Side-chain swaps in a nanobody against a DUF309 protein

The target was a DUF309 domain-containing protein from Nautiliaceae.

Target sequence: MNEFEKYKQYIINGQYFEAHEVLEEVWQELRKTDDEIQWAYKGLINAAVAMELKKRKRKEEVYKMVWGNFEKYRKFYELSEEIKKTAEFAEKYKPF

Starting nanobody, numbered sequentially along the chain: QVQLVESGGGLVQAGGSLKVSCAASGRTISTYDMAWFRQAPGKEREFVSGIDDDGSTKYADSVKGRFTISRDNTKNTVSLQMDSLKPEDTAVYYCAAGWGGLEALPYEDAIFYWGQGTQVTVSS

The two are predicted to dock like this:
């Protein structure tokens, strides 16, 4: 199971912290490069963080800000069909 | 799991300088947004300064121009250089780590990990 499949499975299970971690492991190496795909990973990571903040009953204004980072990187989700579908999946779990 | 340990606190005269540091262990901090908060006796903990994973910084108005936050991802540390210190800066200074970007960092709700704090006392 690749990292995007793991990410989606963790989100289905309500394990949003684990969802962000699986992408973060890949992103740590990508950010050492000039590859624009790194920004798509950062966006998807922030979607999972926003979900986790709501689960932890943090203030809505805060997890809305974090979700805003997912929106900020939206143009990068077109870099692959798999990422595009993963972002569409994450959108269904928007925490507000 | 990230553990944050502050150091470098102490007693300093007004107008003086002090540098506090935060060493992280367990994971590299390169992916985290890092912040300093402080809490004076009888007051709520307040945001002091933050630095995101890209190195962009933010400061509370009360410390702008006097304090400088920096990070060293190779040493897994974040530091706060405090210049022109005032008695009002007396507080326990906490290192904090989270996600959500520079705009969310001033809110404790975005913080996942806290250090134990280090005491800074500024005498007149």
């Amino acid at each position: 199971m690749n990292e995007f499949e793991k990410y989606k499975q963790y989100i289905i299970n309500g394990q949003y912290f684990e969802a962000h971690e699986v992408l973060e492991e890949v992103w740590q190496e990508l950010r050492k490069t000039d590859d624009e795909i790194q920004w798509a990973y950062k966006g998807l990571i922030n979607a999972a963080v926003a979900m986790e903040l709501k689960k932890r009953k943090r203030k809505e204004e805060v997890y809305k800000m974090v979700w805003g980072n997912f929106e900020k990187y939206r143009k990068f989700y077109e870099l692959s069909e798999e990422i595009k579908k993963t972002a569409e999946f994450a959108e269904k779990y928007k925490p507000f | 799991q990230v553990q944050l340990v502050e150091s470098g606190g102490g007693l300093v005269q007004a107008g003086g300088s002090l540098k506090v540091s935060c060493a992280a262990s367990g994971r590299t901090i390169s992916t985290y947004d890092m912040a300093w908060f402080r809490q004076a006796p009888g007051k709520e903990r307040e945001f002091v300064s933050g630095i995101d994973d890209d190195g962009s910084t933010k400061y509370a108005d009360s410390v702008k121009g006097r304090f400088t936050i920096s990070r060293d991802n190779t040493k897994n540390t974040v530091s706060l250089q405090m210049d022109s210190l005032k008695p009002e800066d007396t507080a326990v200074y906490y290192c904090a780590a989270g996600w959500g970007g520079l705009e969310a960092l001033p809110y404790e709700d975005a913080i996942f990990y806290w250090g134990q704090g280090t005491q800074v006392t500024v005498s007149s």

All structures and binding effects below were computed, and none has been checked by experiment.

The first mutant combined p.Ser30Asp and p.Thr31Arg in CDR1 with p.Asp109Trp and p.Phe112Met in CDR3. In simulations, it was predicted to bind far less favorably than the starting design, which remained the baseline. No reliable pose emerged. Originally, binder Thr31 hydrogen-bonded to target Glu24, Asp109 lay against target Arg58, Lys59 and Val62, and Phe112 rested on target Phe17, Glu52, Leu53 and Arg56. With both loops altered, no single swap could be blamed.

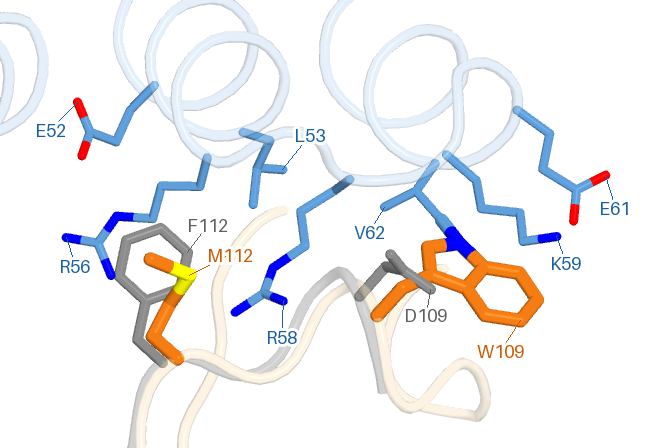
Swaps p.Asp109Trp and p.Phe112Met near target Leu53, Arg56, Arg58 and Val62, with old side chains gray, new ones orange and target residues blue. These views use one predicted model apiece and draw its polar contacts as dashes; a bond that most other predictions lack is treated as absent in the text.

The next mutant carried p.Arg27His, p.Thr31Ile, p.Gly100Leu and p.Tyr113Lys. Its complex was predicted to be much less tight than the baseline's. The binder could not be placed with confidence. Histidine, usually uncharged, would poorly replace Arg27's salt bridges to target Glu21 and Glu24, and isoleucine lacks the hydroxyl that Thr31 offered Glu24. Either loss might have contributed.

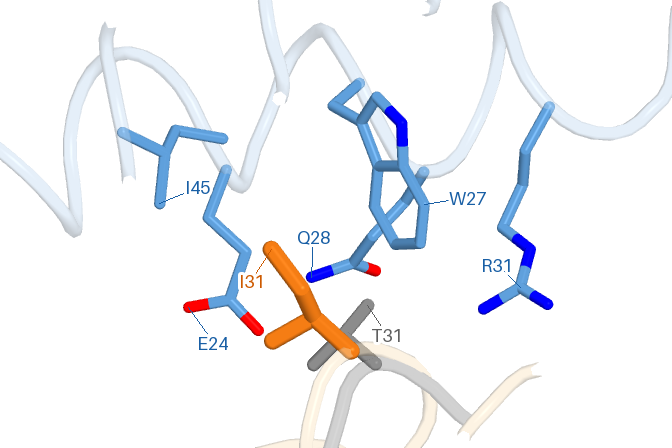
Swap p.Thr31Ile beside target Glu24, Trp27 and Gln28.

Taken alone, p.Asp53Leu in CDR2 amounted to a predicted downgrade to binding. Aspartate had formed salt bridges with target Arg31 and Lys42. Leucine kept the backbone hydrogen bond to Arg31 and leaned on target Trp27, but the salt bridges vanished, as did binder Thr31's hydrogen bond to target Glu24. This basic patch apparently valued a negative charge above added hydrophobic contact.

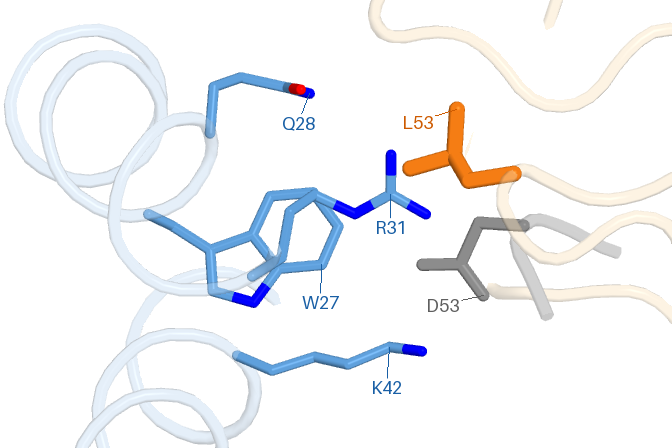
Swap p.Asp53Leu among target Trp27, Arg31 and Lys42.

With p.Trp99Met in CDR3, predicted target binding was enhanced, and this mutant became the baseline. Methionine met the same target residues as tryptophan: Phe17, His20 and Val49. Its flexible, nonpolar chain may have settled comfortably on that largely hydrophobic surface, but the unchanged contacts did not explain the gain.

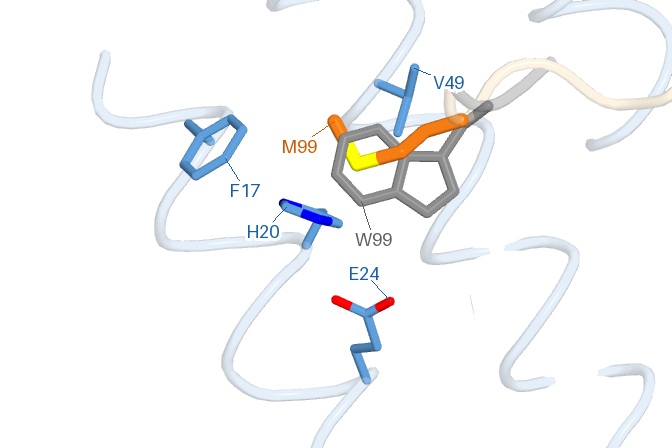
Swap p.Trp99Met facing target Phe17, His20 and Val49.

Modeling suggested that, upon p.Thr28Leu, p.Tyr32Pro, p.Gly100Leu and p.Tyr113Ala, the binder lost much of its affinity. Its position became uncertain. Binder Thr28, Tyr32 and Tyr113 had only grazed the target, whereas Gly100 made a backbone hydrogen bond to target Asn69. Leucine could have crowded that close approach, or proline could have distorted CDR1.

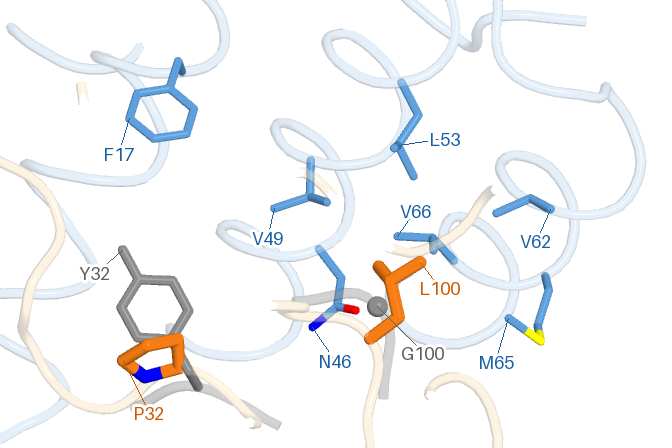
Swaps p.Gly100Leu and p.Tyr32Pro near target Phe17, Asn46 and Val49.

In simulations of the complex, the p.Gly98Ser mutant was predicted to bind more favorably than the baseline, and so replaced it. Neither glycine nor serine at this CDR3 position touched the target consistently, so contacts offered no explanation. Serine allows fewer backbone conformations and perhaps steadied the loop.

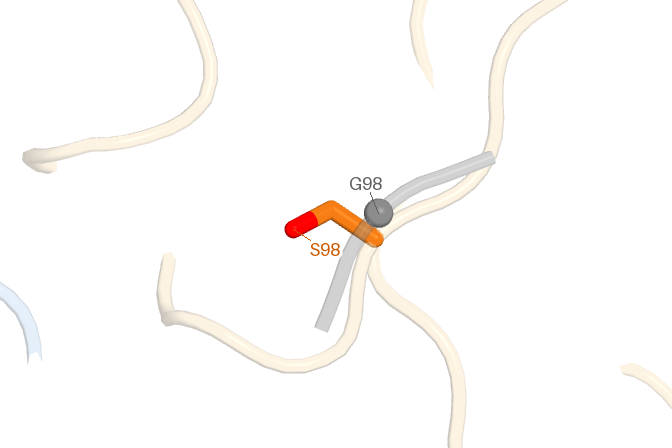
Swap p.Gly98Ser, with no target residue near enough to be drawn.

The complex formed by the p.Ile111Pro mutant was computed to be far less tight than the baseline's. This CDR3 position kept its backbone hydrogen bond to target Arg58. Nearby, however, binder Ala104 left target Met65, Asp109 left target Val62, and Tyr107 reached target Glu61. Proline's rigid ring may have reshaped the loop at its neighbors' expense.

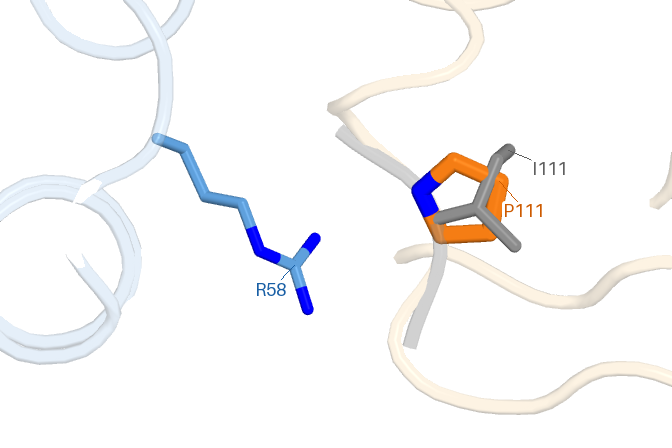
Swap p.Ile111Pro next to target Arg58.

Together, p.Tyr32Met, p.Asp54Met, p.Ser56Arg and p.Met99Trp were a predicted upgrade to binding, and all were carried into the baseline. In CDR2, Met54 traded aspartate's salt bridges to target Arg31 and Lys42 for contact with target Trp39, an aromatic partner well suited to methionine. The restored Trp99 covered target Phe17, His20 and Val49 and now also hydrogen-bonded to Glu24. Binder Met32 made no lasting contact, and binder Arg56 sat near target Lys72, a potentially repulsive pairing. No swap could be credited individually, especially as methionine had earlier outperformed tryptophan at position 99.

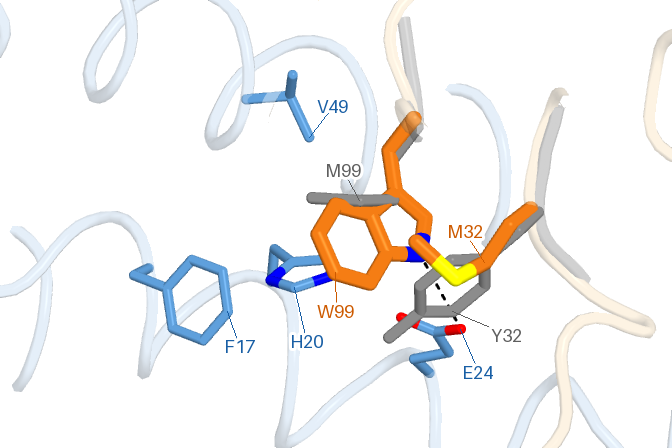
Swaps p.Met99Trp and p.Tyr32Met near target Phe17, His20, Glu24 and Val49.

Another mutant joined p.Arg27Ile, p.Asp53Thr, p.Ile111Phe and p.Tyr113Trp; its predicted binding was greatly diminished. Binder positions 27 and 53 lost their salt bridges, the pose shifted, and Thr31 and Trp99 no longer hydrogen-bonded to target Glu24. Binder Trp113 gained contact with target Phe17, and Leu102 with target Val49 and Val66. As with p.Asp53Leu, new nonpolar contacts seemed poor compensation for lost charge pairs.

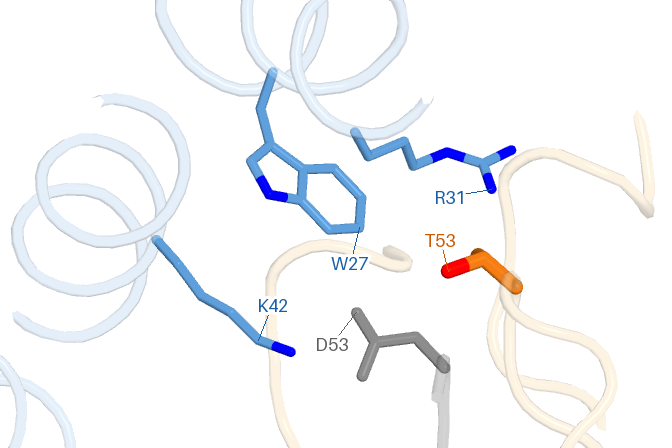
Swap p.Asp53Thr beside target Trp27, Arg31 and Lys42.

Modeling indicated that p.Tyr107Trp in CDR3 cost the binder affinity. Tyrosine had lain against target Val62 and Met65; tryptophan kept both and added Glu61. The contacts left the decline unexplained, although the larger ring may have fitted less well or shielded the glutamate from water.

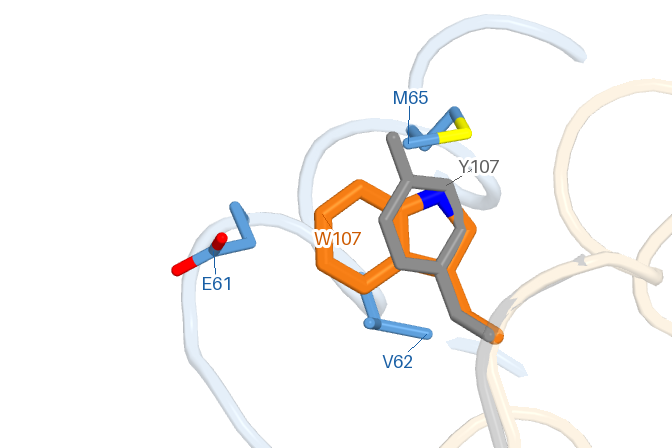
Swap p.Tyr107Trp against target Glu61, Val62 and Met65.

In simulations, a mutant bearing p.Gly100Asp, p.Ala104Gly, p.Tyr107Ile and p.Ile111Thr was computed to bind far less favorably than the baseline. It yielded no dependable pose. These CDR3 swaps removed the aromatic ring that covered target Val62 and Met65 and put a charge where binder Gly100 had closely approached the target. Both changes were plausible causes.

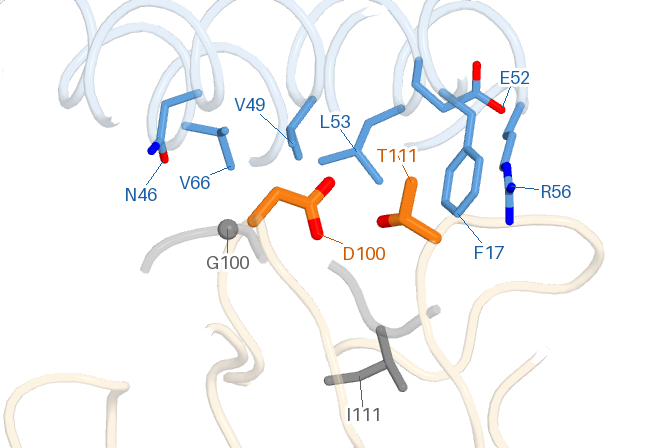
Swaps p.Gly100Asp and p.Ile111Thr, overlaid on the baseline pose, near target Phe17, Asn46, Val49 and Leu53.

The complex with the p.Arg27Lys, p.Gly100Leu, p.Ala104Tyr and p.Phe112Pro mutant was expected to be much weaker than the baseline's. Its geometry was unresolved. Lysine preserved the charge at binder position 27, but proline could hardly replace the Phe112 ring spanning target Phe17, Val49, Glu52, Leu53 and Arg56. The swaps also added bulk at binder positions 100 and 104.

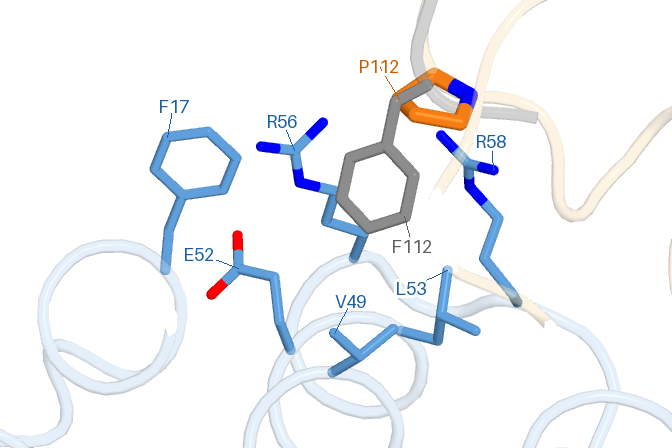
Swap p.Phe112Pro, overlaid on the baseline pose, near target Phe17, Val49, Leu53 and Arg56.

By itself, p.Ala104Ile in CDR3 was a large predicted downgrade to binding. Alanine had merely brushed target Met65 and Val66. Isoleucine pressed against Val66, and binder Glu103 gained salt bridges to target Lys42 and Lys72. Yet in CDR1, Ser30 lost its backbone hydrogen bond to target Arg31, and Thr31 drew away from target Glu24 and Trp27. The branched side chain may have acted as a wedge, loosening the interface elsewhere.

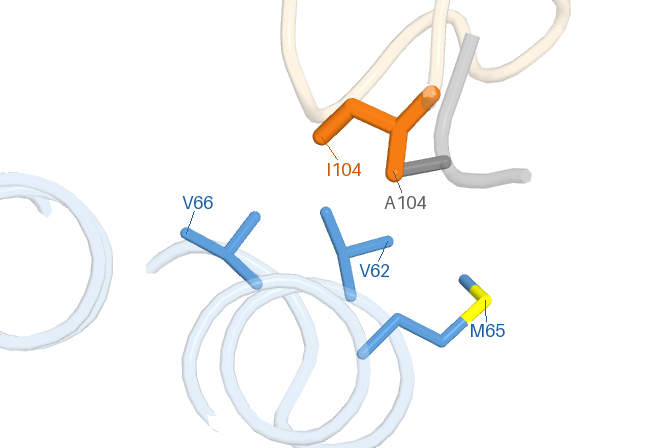
Swap p.Ala104Ile facing target Val62, Met65 and Val66.

With p.Ser30Asp alone, predicted target binding was essentially preserved, and the baseline stayed unchanged. Aspartate retained the backbone hydrogen bond to target Arg31 and added a hydrogen bond to target Gln28, perhaps worth little because water competes for such groups. This hinted that the first mutant's trouble lay in its other swaps, although the baseline had since changed.

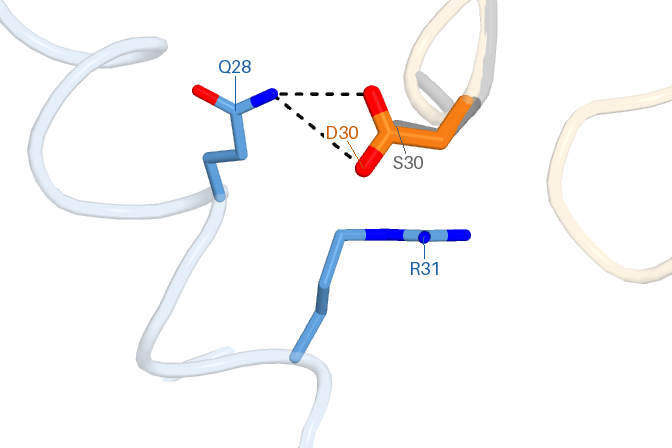
Swap p.Ser30Asp beside target Gln28 and Arg31.

Modeling suggested that, upon p.Ser30Pro, p.Trp99Tyr, p.Ala104Ile and p.Tyr107Ile, the binder's affinity fell steeply. No convincing pose was found. The p.Ala104Ile swap had already been costly alone, and here the rings resting on target Phe17, His20 and Val49 and on target Val62 and Met65 were replaced too. Tyrosine at binder position 99 therefore could not be judged separately.

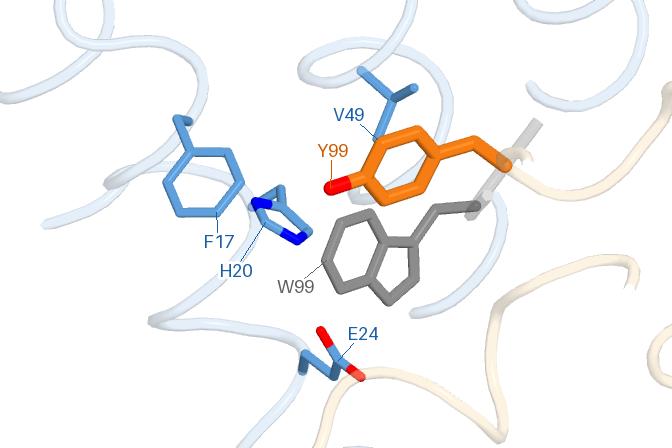
Swap p.Trp99Tyr near target Phe17, His20, Glu24 and Val49.

In simulations, the p.Gly100Pro, p.Gly101Tyr, p.Asp109Tyr and p.Ala110Met mutant was predicted to bind far less favorably than the baseline. Its placement was again uncertain. Replacing both glycines probably restricted CDR3 where it approached target Asn69, while tyrosine removed the negative charge that binder Asp109 had held beside target Arg58 and Lys59.

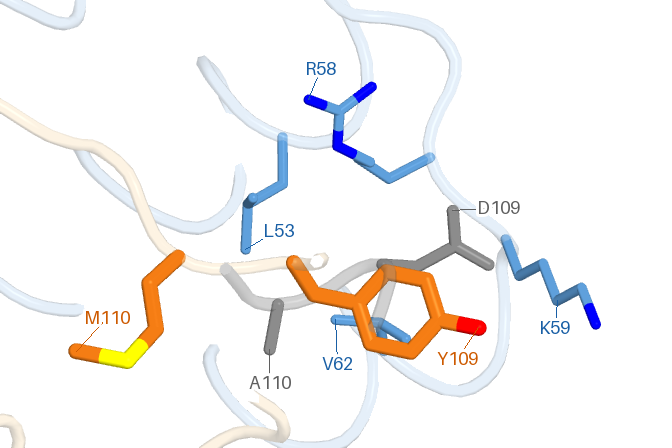
Swaps p.Asp109Tyr and p.Ala110Met near target Leu53, Arg58, Lys59 and Val62.

The best design overall differed from the start by p.Tyr32Met, p.Asp54Met, p.Ser56Arg and p.Gly98Ser, with position 99 back at tryptophan. Its interface was modeled confidently, and it was predicted to bind far better than the starting nanobody.

Final sequence: QVQLVESGGGLVQAGGSLKVSCAASGRTISTMDMAWFRQAPGKEREFVSGIDDMGRTKYADSVKGRFTISRDNTKNTVSLQMDSLKPEDTAVYYCAASWGGLEALPYEDAIFYWGQGTQVTVSS

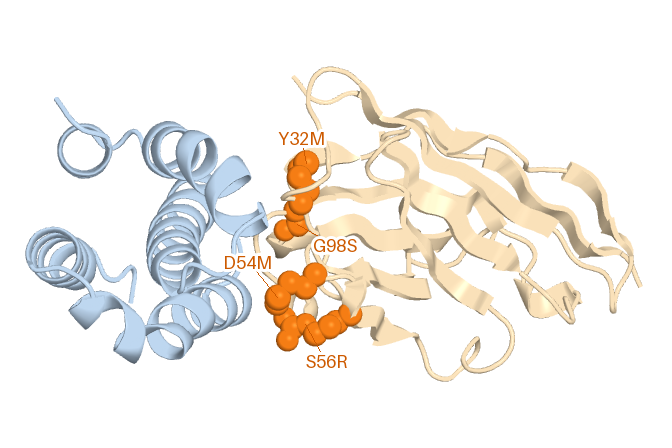
The whole final complex, with the target pale blue, the binder pale orange and side chains that differ from the start as orange spheres.

For this target, the predictions favored complementary charges alongside well-fitted hydrophobic side chains. Binder position 53 preferred an acid facing target Arg31 and Lys42. The best design also kept Arg27 against target Glu21 and Glu24, the Thr31 hydroxyl on target Glu24, and Asp109 beside target Arg58 and Lys59, though these were only ever swapped in groups. Hydrophobic contact came from tryptophan or methionine at binder position 99, over target Phe17, His20 and Val49; from Phe112, over target Phe17 and Leu53; and from Tyr107, on target Val62 and Met65. Serine was favored over glycine at binder position 98, and Met54 against target Trp39 belonged to a favorable combination.

The predictions argued against removing the charge of binder Asp53, enlarging Ala104 or Tyr107, and putting proline at position 111. Every mutant that replaced Gly100 also fared badly, though always with other swaps present. Extra contacts were no guarantee of better predicted binding, particularly when CDR1 lost its hold on target Glu24 and Trp27.